Interviewer: The target is a bacterial HigA2-like helix-turn-helix domain-containing protein: MLALAHKIQEAIDRGVVQDQAEAARRLGVSRARLTQLLDLTLLAPGIQEELLFLEAVGGVEGVSERAVRPVVKHERWEEQRLEWTRIKR

The starting design is a 70-residue minibinder: SVIEAGRKLIELIKYIDQRDFRAGYLISEEIYSILADILFYSTDPEAFNIARKQFAILERLVDKLDDLNS

In silico complex, binder last:
Amino acid sequence: MLALAHKIQEAIDRGVVQDQAEAARRLGVSRARLTQLLDLTLLAPGIQEELLFLEAVGGVEGVSERAVRPVVKHERWEEQRLEWTRIKR
Amino acid sequence: SVIEAGRKLIELIKYIDQRDFRAGYLISEEIYSILADILFYSTDPEAFNIARKQFAILERLVDKLDDLNS
């Protein structure tokens, strides 16, 4: 799911889609769902790297998009790291 | 291609039935990548239309994976 989030952001950055609303229309998802996907890019860089590693080795063992949602809710990266450590256990 | 995405969706359904969560999530990421490329970059209206339907199906199947894996 994180790879999809970065593809969305890349398409916006390249100007392939004008904004998030157009990205949502092209994918056929609600604006709320698109925001939810893009929120994954707000994770602390170390957490994003761990998620990409887990995806690369087929590792959804204990970590899904639903599981990382509580982590993304924290505005501060330090709080994200604390929550992430709890979830990984 | 939409043909490749369709083939992988069939495999995803099989992995869900088997409760093979690792394989299910892995193949779902491949399908997301294929469909995102079509939906953002394709100029073929037929491919776009099929990819939109496949994306909706994929979202439902991933929700099912998440439910079973909870």

Where do they meet?

Designer: Along binder helices 2 and 3. Phe40 sits among the target's Ile8, Ala11, Val17, Ala23, Arg26 and Leu27, and Phe55 lies against target Leu4, Leu27 and Val29. The binder's Asp37, Glu59 and Asp67 form salt bridges with target Lys7, Arg33 and Arg66, respectively.

Nothing here is measured: structures and binding effects alike are predictions. Each variant mutates the baseline, the best binder so far, and is compared with it.

Interviewer: After Tyr32His + Phe55Trp + Asp66Arg, how well does it bind?

Designer: Less well, the predictions say. His32 keeps target Leu4 but loses Met1, while Trp55 reaches the same partners as phenylalanine. The new arginine pairs with target Glu61, but Asp67 loses its salt bridge. The start remains the baseline.

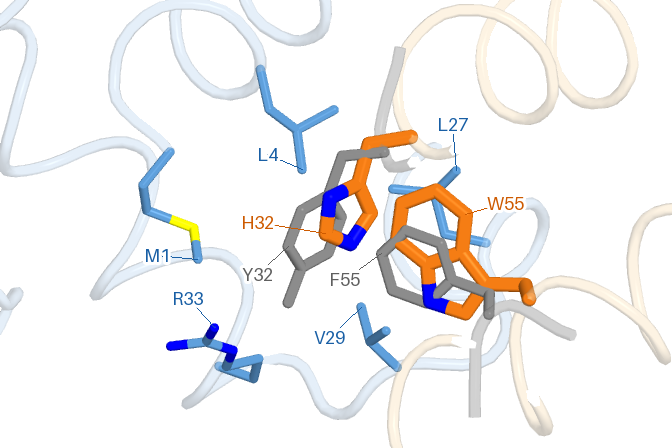
Phe55Trp and Tyr32His by target Met1, Leu4, Leu27 and Val29, with old side chains gray, new ones orange and target residues blue. In every panel, a dashed line is a polar contact in that particular model; some don't hold up in repeat predictions, and the text doesn't count them.

Interviewer: With Leu26Ile + Arg52Gln + Ile57Thr, would binding get stronger?

Designer: Yes, it is predicted to get much stronger, and this becomes the baseline. Arg52 hydrogen-bonds to the target backbone at Arg25; Gln52 bonds at both Arg25 and Arg26, though it gives up target Leu27. Its shorter, neutral amide may suit that backbone better. Ile26 still meets target Gly58, and position 57 has no stable contact, but no mutation is isolated.

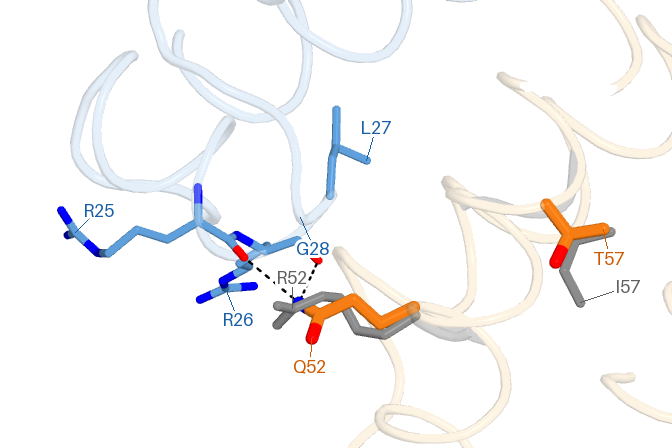
Arg52Gln and Ile57Thr, with target Arg25, Arg26, Leu27 and Gly28.

Interviewer: Is Glu29Asn + Ser33Glu + Glu59Gln an upgrade?

Designer: No, a predicted downgrade. Asn29 keeps the backbone bond to target Met1, and Glu33 adds packing against target Ala3 and Lys7. But neutral Gln59 cannot form the salt bridge to target Arg33, which may outweigh that gain.

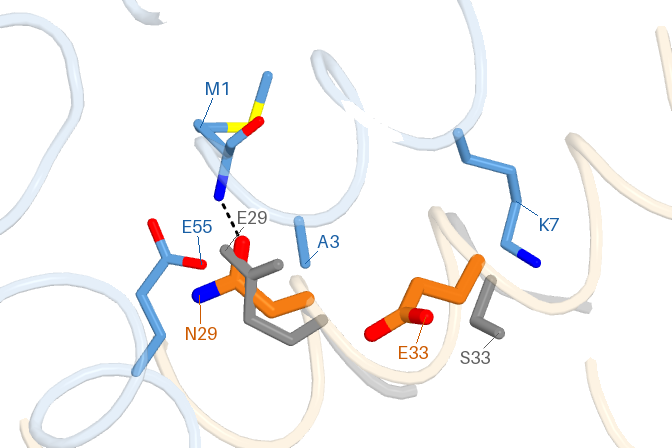
Glu29Asn and Ser33Glu near target Met1, Ala3, Lys7 and Glu55.

Interviewer: Does Glu29Phe + Phe55Asn + Asp67Glu make a better or worse binder?

Designer: A far worse one, as modelled. Asn55 bonds to the backbone of target Leu27 but gives up the ring's hydrophobic packing, and Glu67 loses the salt bridge. Phe29 rests against target Met1, Glu55 and Val60, apparently too little compensation.

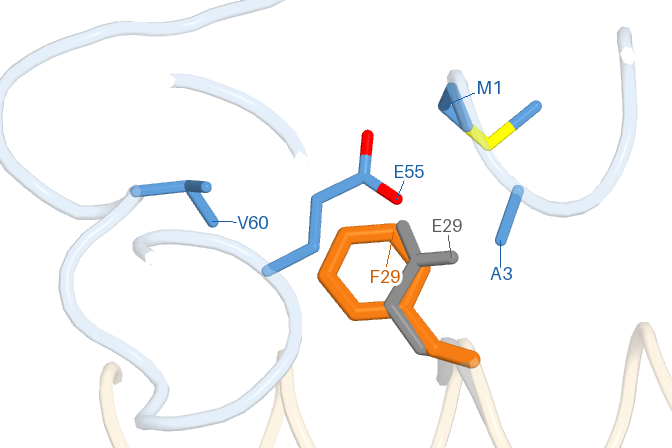
Glu29Phe beside target Met1, Glu55 and Val60.

Interviewer: How does it bind after Arg22His + Tyr41Val + Gln52Trp?

Designer: Far less well, by prediction. The variant has no reliable placement, so its contacts are unknown. In the baseline, these side chains hydrogen-bond to target Gly58, Arg14 and the Arg25–Arg26 backbone, respectively, so several anchors change at once.

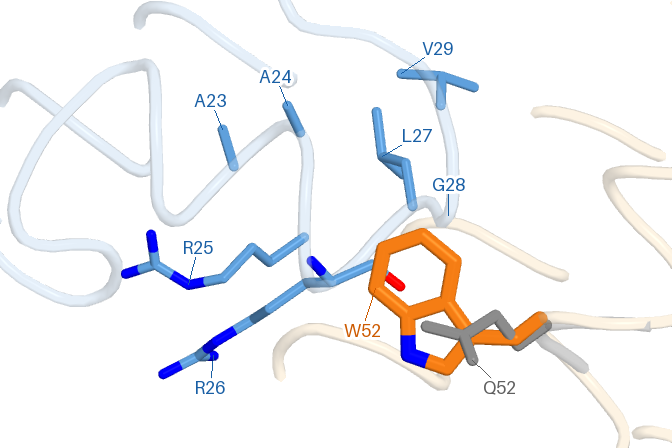
Gln52Trp, laid onto the baseline's pose, with target Arg25 through Gly28.

Interviewer: Would Phe21Tyr + Glu29Gln + Gln52Arg strengthen binding?

Designer: No, it is expected to weaken. Arg52 regains target Leu27 but loses the backbone bond to target Arg26, consistent with glutamine fitting better. Gln29 also loses its bond to target Met1, and Tyr21 finds no lasting partner.

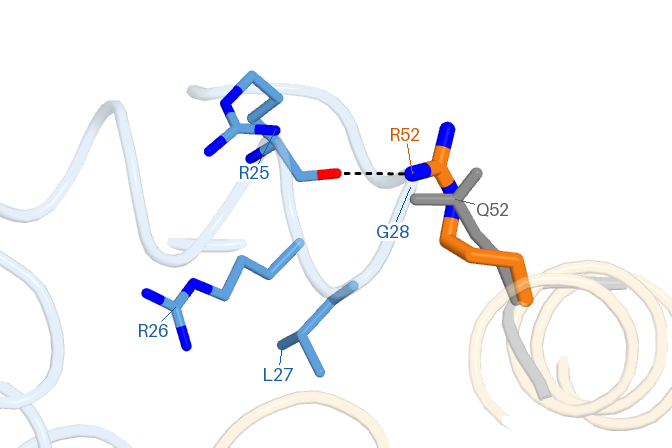
Gln52Arg beside target Arg25, Arg26, Leu27 and Gly28.

Interviewer: Is Arg22Lys + Phe48Tyr + Ala56Ser an upgrade?

Designer: No, a computed downgrade. Lys22 loses arginine's hold on target Gly58, suggesting that positive charge alone is insufficient. Tyr48 adds a backbone bond to target Arg26, and position 56 stays out of contact.

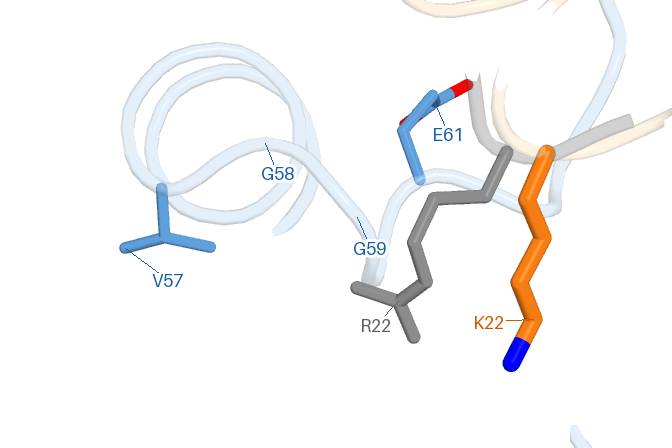
Arg22Lys near target Val57, Gly58 and Glu61.

Interviewer: Better or worse with Glu29Gln + Thr57Ile + Asp66Glu?

Designer: Neither; predicted binding is comparable, so the baseline stays. Gln29 keeps the bond to target Met1 here. Where Asp66 only grazes the target, Glu66 hydrogen-bonds to its Ser64 and Glu65, though the latter's negative charge may offset the gain. Ile57 has no stable partner.

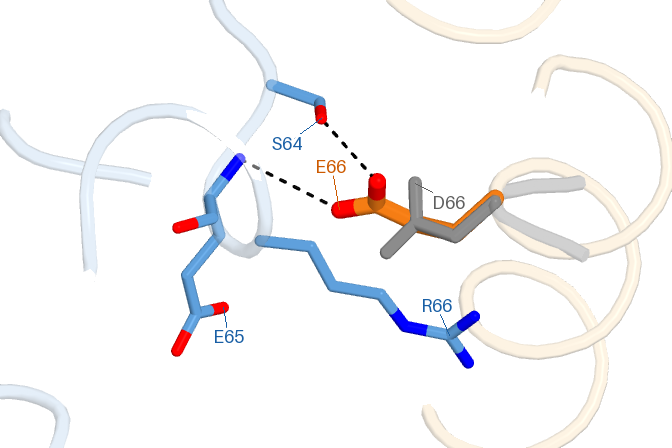
Asp66Glu with target Ser64, Glu65 and Arg66.

Interviewer: After Glu29Val + Leu39Glu + Phe48Trp, how well does it bind?

Designer: Much less well in the predictions, with no dependable pose to explain why. Leu39 normally touches target Leu27, so a charge there could be costly, but the other mutations may contribute.

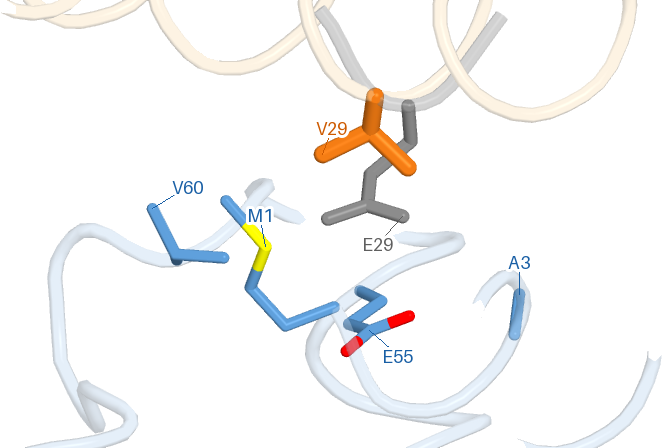
Glu29Val near target Met1, Glu55 and Val60.

Interviewer: If it carried Tyr25Lys + Glu29Asp + Phe40Val, would binding get stronger?

Designer: No, predicted binding weakens sharply. Val40 keeps its backbone bond to target Arg26 but seems too small for the pocket, losing the ring's packing. Lys25 loses tyrosine's contacts with target Val60, Glu61 and Ser64. Asp29 behaves much like glutamate.

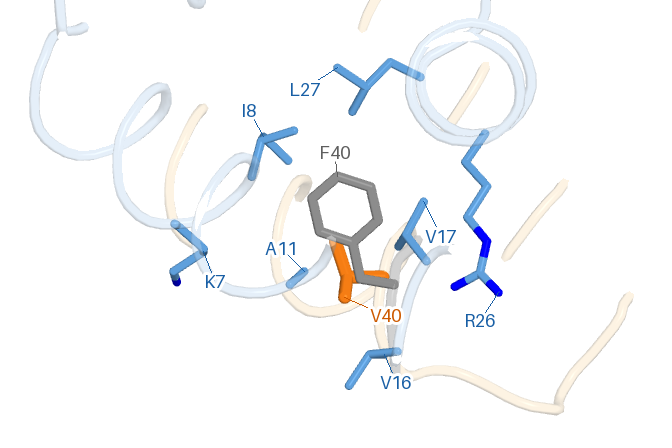
Phe40Val among target Ile8, Ala11, Val17, Arg26 and Leu27.

Interviewer: Is Ile10Asp + Ile26Leu + Arg60Lys an upgrade?

Designer: Yes, a predicted upgrade, and all three enter the baseline. The restored Leu26 reaches target Val57 as well as Gly58, perhaps because it branches farther from the backbone, and Phe21 settles against target Glu61. Binder positions 10 and 60 have no stable contacts to explain any part they play.

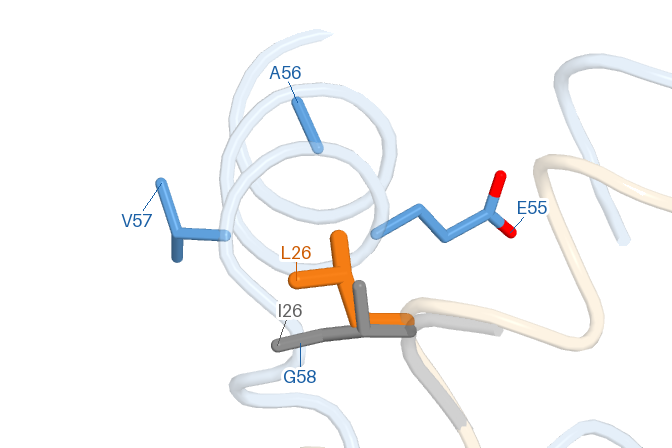
Ile26Leu beside target Glu55 through Gly58.

Interviewer: Does Asp37Pro + Phe48Leu + Asp66Leu make it better or worse?

Designer: Far worse, as computed, and its position on the target is uncertain. Proline removes the charge that pairs with target Lys7 and may distort helix 2, while Leu48 removes the ring that lies against target Arg26.

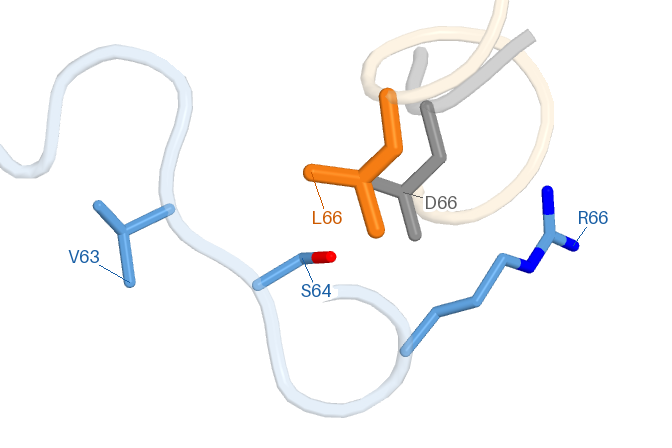
Asp66Leu near target Val63, Ser64 and Arg66.

Interviewer: How well does Leu26Glu + Phe48Asp + Asp66Tyr bind?

Designer: Far less well, by prediction. Glu26 loses target Val57 and Asp48 loses target Arg26, despite their opposite charges. That arginine may serve mainly as a surface for a ring. Tyr66 gains packing on target Arg66 and Ala67 without rescuing the variant.

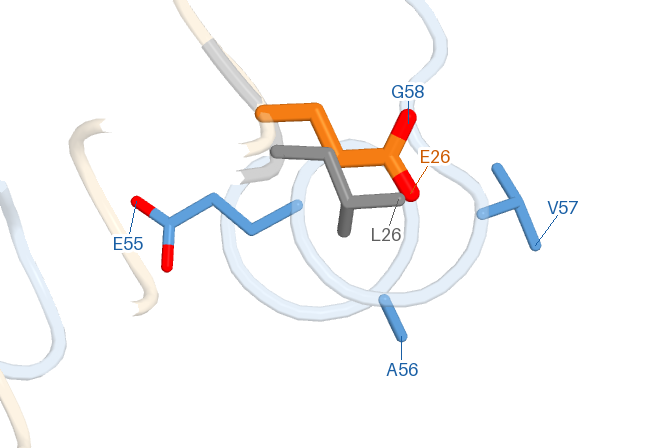
Leu26Glu beside target Glu55 through Gly58.

Interviewer: Would Tyr32Leu + Phe40Tyr + Phe48Val bind more strongly?

Designer: No, modelled binding is much weaker. Tyr40 keeps the pocket contacts, with a hydrogen bond to target Ala23 replacing the one to Arg26. The likelier costs are Leu32 losing target Leu4 and Val48 losing target Arg26.

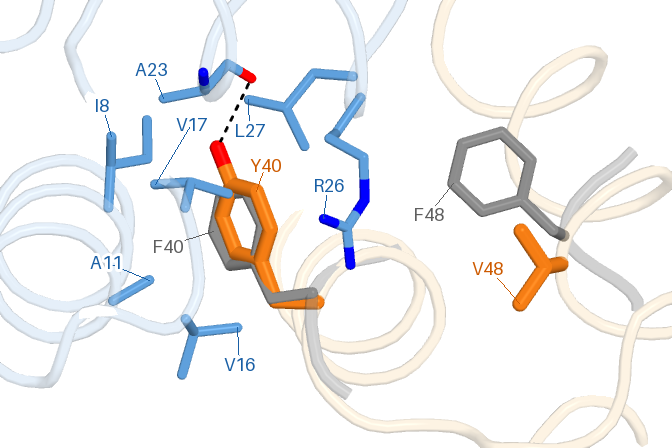
Phe40Tyr and Phe48Val with target Ile8, Val17, Ala23, Arg26 and Leu27.

Interviewer: Is Arg22Tyr + Tyr25Phe + Leu39Arg an upgrade?

Designer: No, a large predicted downgrade. Tyr22 lacks arginine's backbone bond to target Val57, Phe25 shifts from target Val60 and Glu61 to Gly62, and binder Phe21 and Leu26 lose their packing. Arg39 adds a backbone bond to target Arg26, but the loosened grip on the loop seems to matter more.

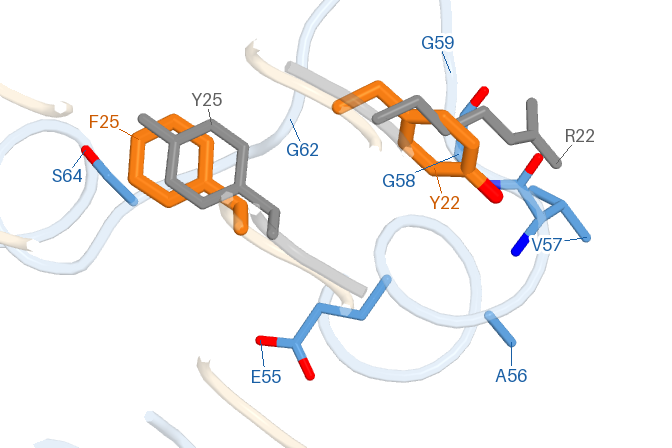
Arg22Tyr and Tyr25Phe along target Val57, Gly58 and Gly62.

Interviewer: Is the binder better or worse with Tyr25Val + Ala36Trp + Phe55Ser?

Designer: Much worse, the predictions say, and no trustworthy pose emerges. Two rings that contact the target disappear, and tryptophan might crowd target Leu4 and Lys7, which Ala36 only brushes. These possible causes cannot be separated.

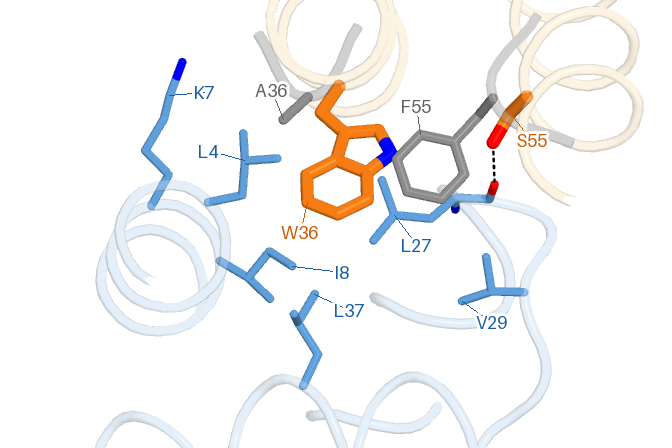
Ala36Trp and Phe55Ser near target Leu4, Lys7, Leu27 and Val29.

Interviewer: After Glu29Asn + Leu39Trp + Asp66Gln, how does it bind?

Designer: It is expected to bind far less well. Tryptophan may be too bulky where Leu39 meets target Leu27, but the placement is too uncertain to show that.

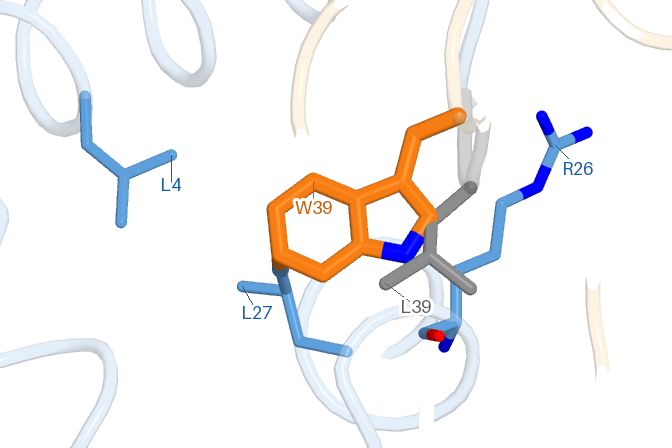
Leu39Trp with target Leu4, Arg26 and Leu27.

Interviewer: Would Tyr32Ile + Asp63Tyr + Asn69Trp strengthen binding?

Designer: No, it weakens in the prediction. Ile32 keeps tyrosine's partners, and position 63 stays marginal. Trp69 loses asparagine's backbone bond to target Glu61, and binder Phe21 and Tyr25 also leave that residue, a plausible cost.

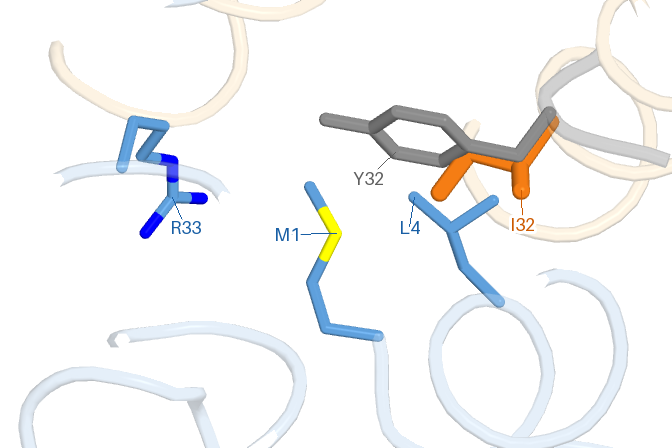
Tyr32Ile beside target Met1, Leu4 and Arg33.

Interviewer: Is Tyr32Leu + Ser33Val + Asp63Glu an upgrade?

Designer: No, a modelled downgrade. Leu32 keeps target Met1 but loses Leu4, while positions 33 and 63 still only skim the target. Although Ala36 gains target Lys7, the missing tyrosine probably counts for more.

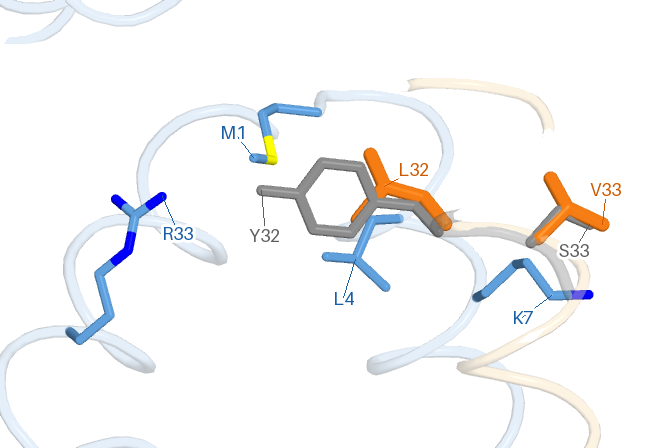
Tyr32Leu and Ser33Val near target Met1, Leu4 and Lys7.

Interviewer: Which design comes out best?

Designer: The one differing from the start by Ile10Asp + Arg52Gln + Ile57Thr + Arg60Lys. It is predicted to bind far better than the start, with a confidently modelled interface: SVIEAGRKLDELIKYIDQRDFRAGYLISEEIYSILADILFYSTDPEAFNIAQKQFATLEKLVDKLDDLNS

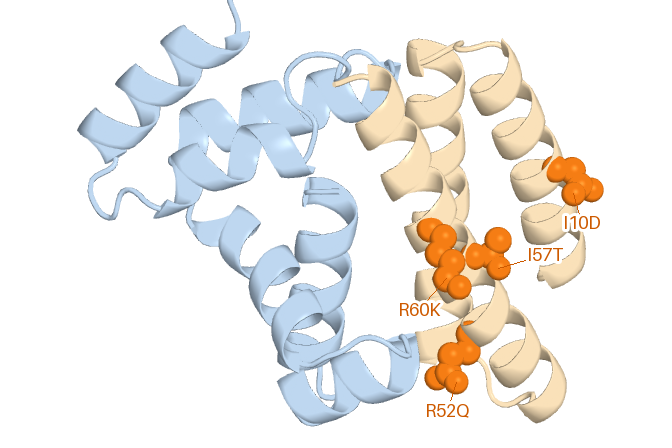
The whole complex, target pale blue and binder pale orange, with side chains that differ from the start as orange spheres.

Interviewer: What does this target want from a binder?

Designer: Since the mutations come in groups, each preference is an inference. The predictions favor a hydrophobic center: Phe40 in the pocket, Phe55 and Leu39 against target Leu27, Tyr32 across target Met1 and Leu4, and Phe48 on target Arg26.

Around it, they favor Gln52 bonding to the target backbone, and Phe21, Arg22, Tyr25, Leu26 and Asn69 holding the target's Val57–Glu61 stretch. The binder's Asp37, Glu59 and Asp67 complement the target's positive charges.

They disfavor replacing the central rings with small side chains, adding charge or bulk at binder position 39, and putting proline in helix 2. New contacts at the edge seldom appear to repay the loss of an existing anchor.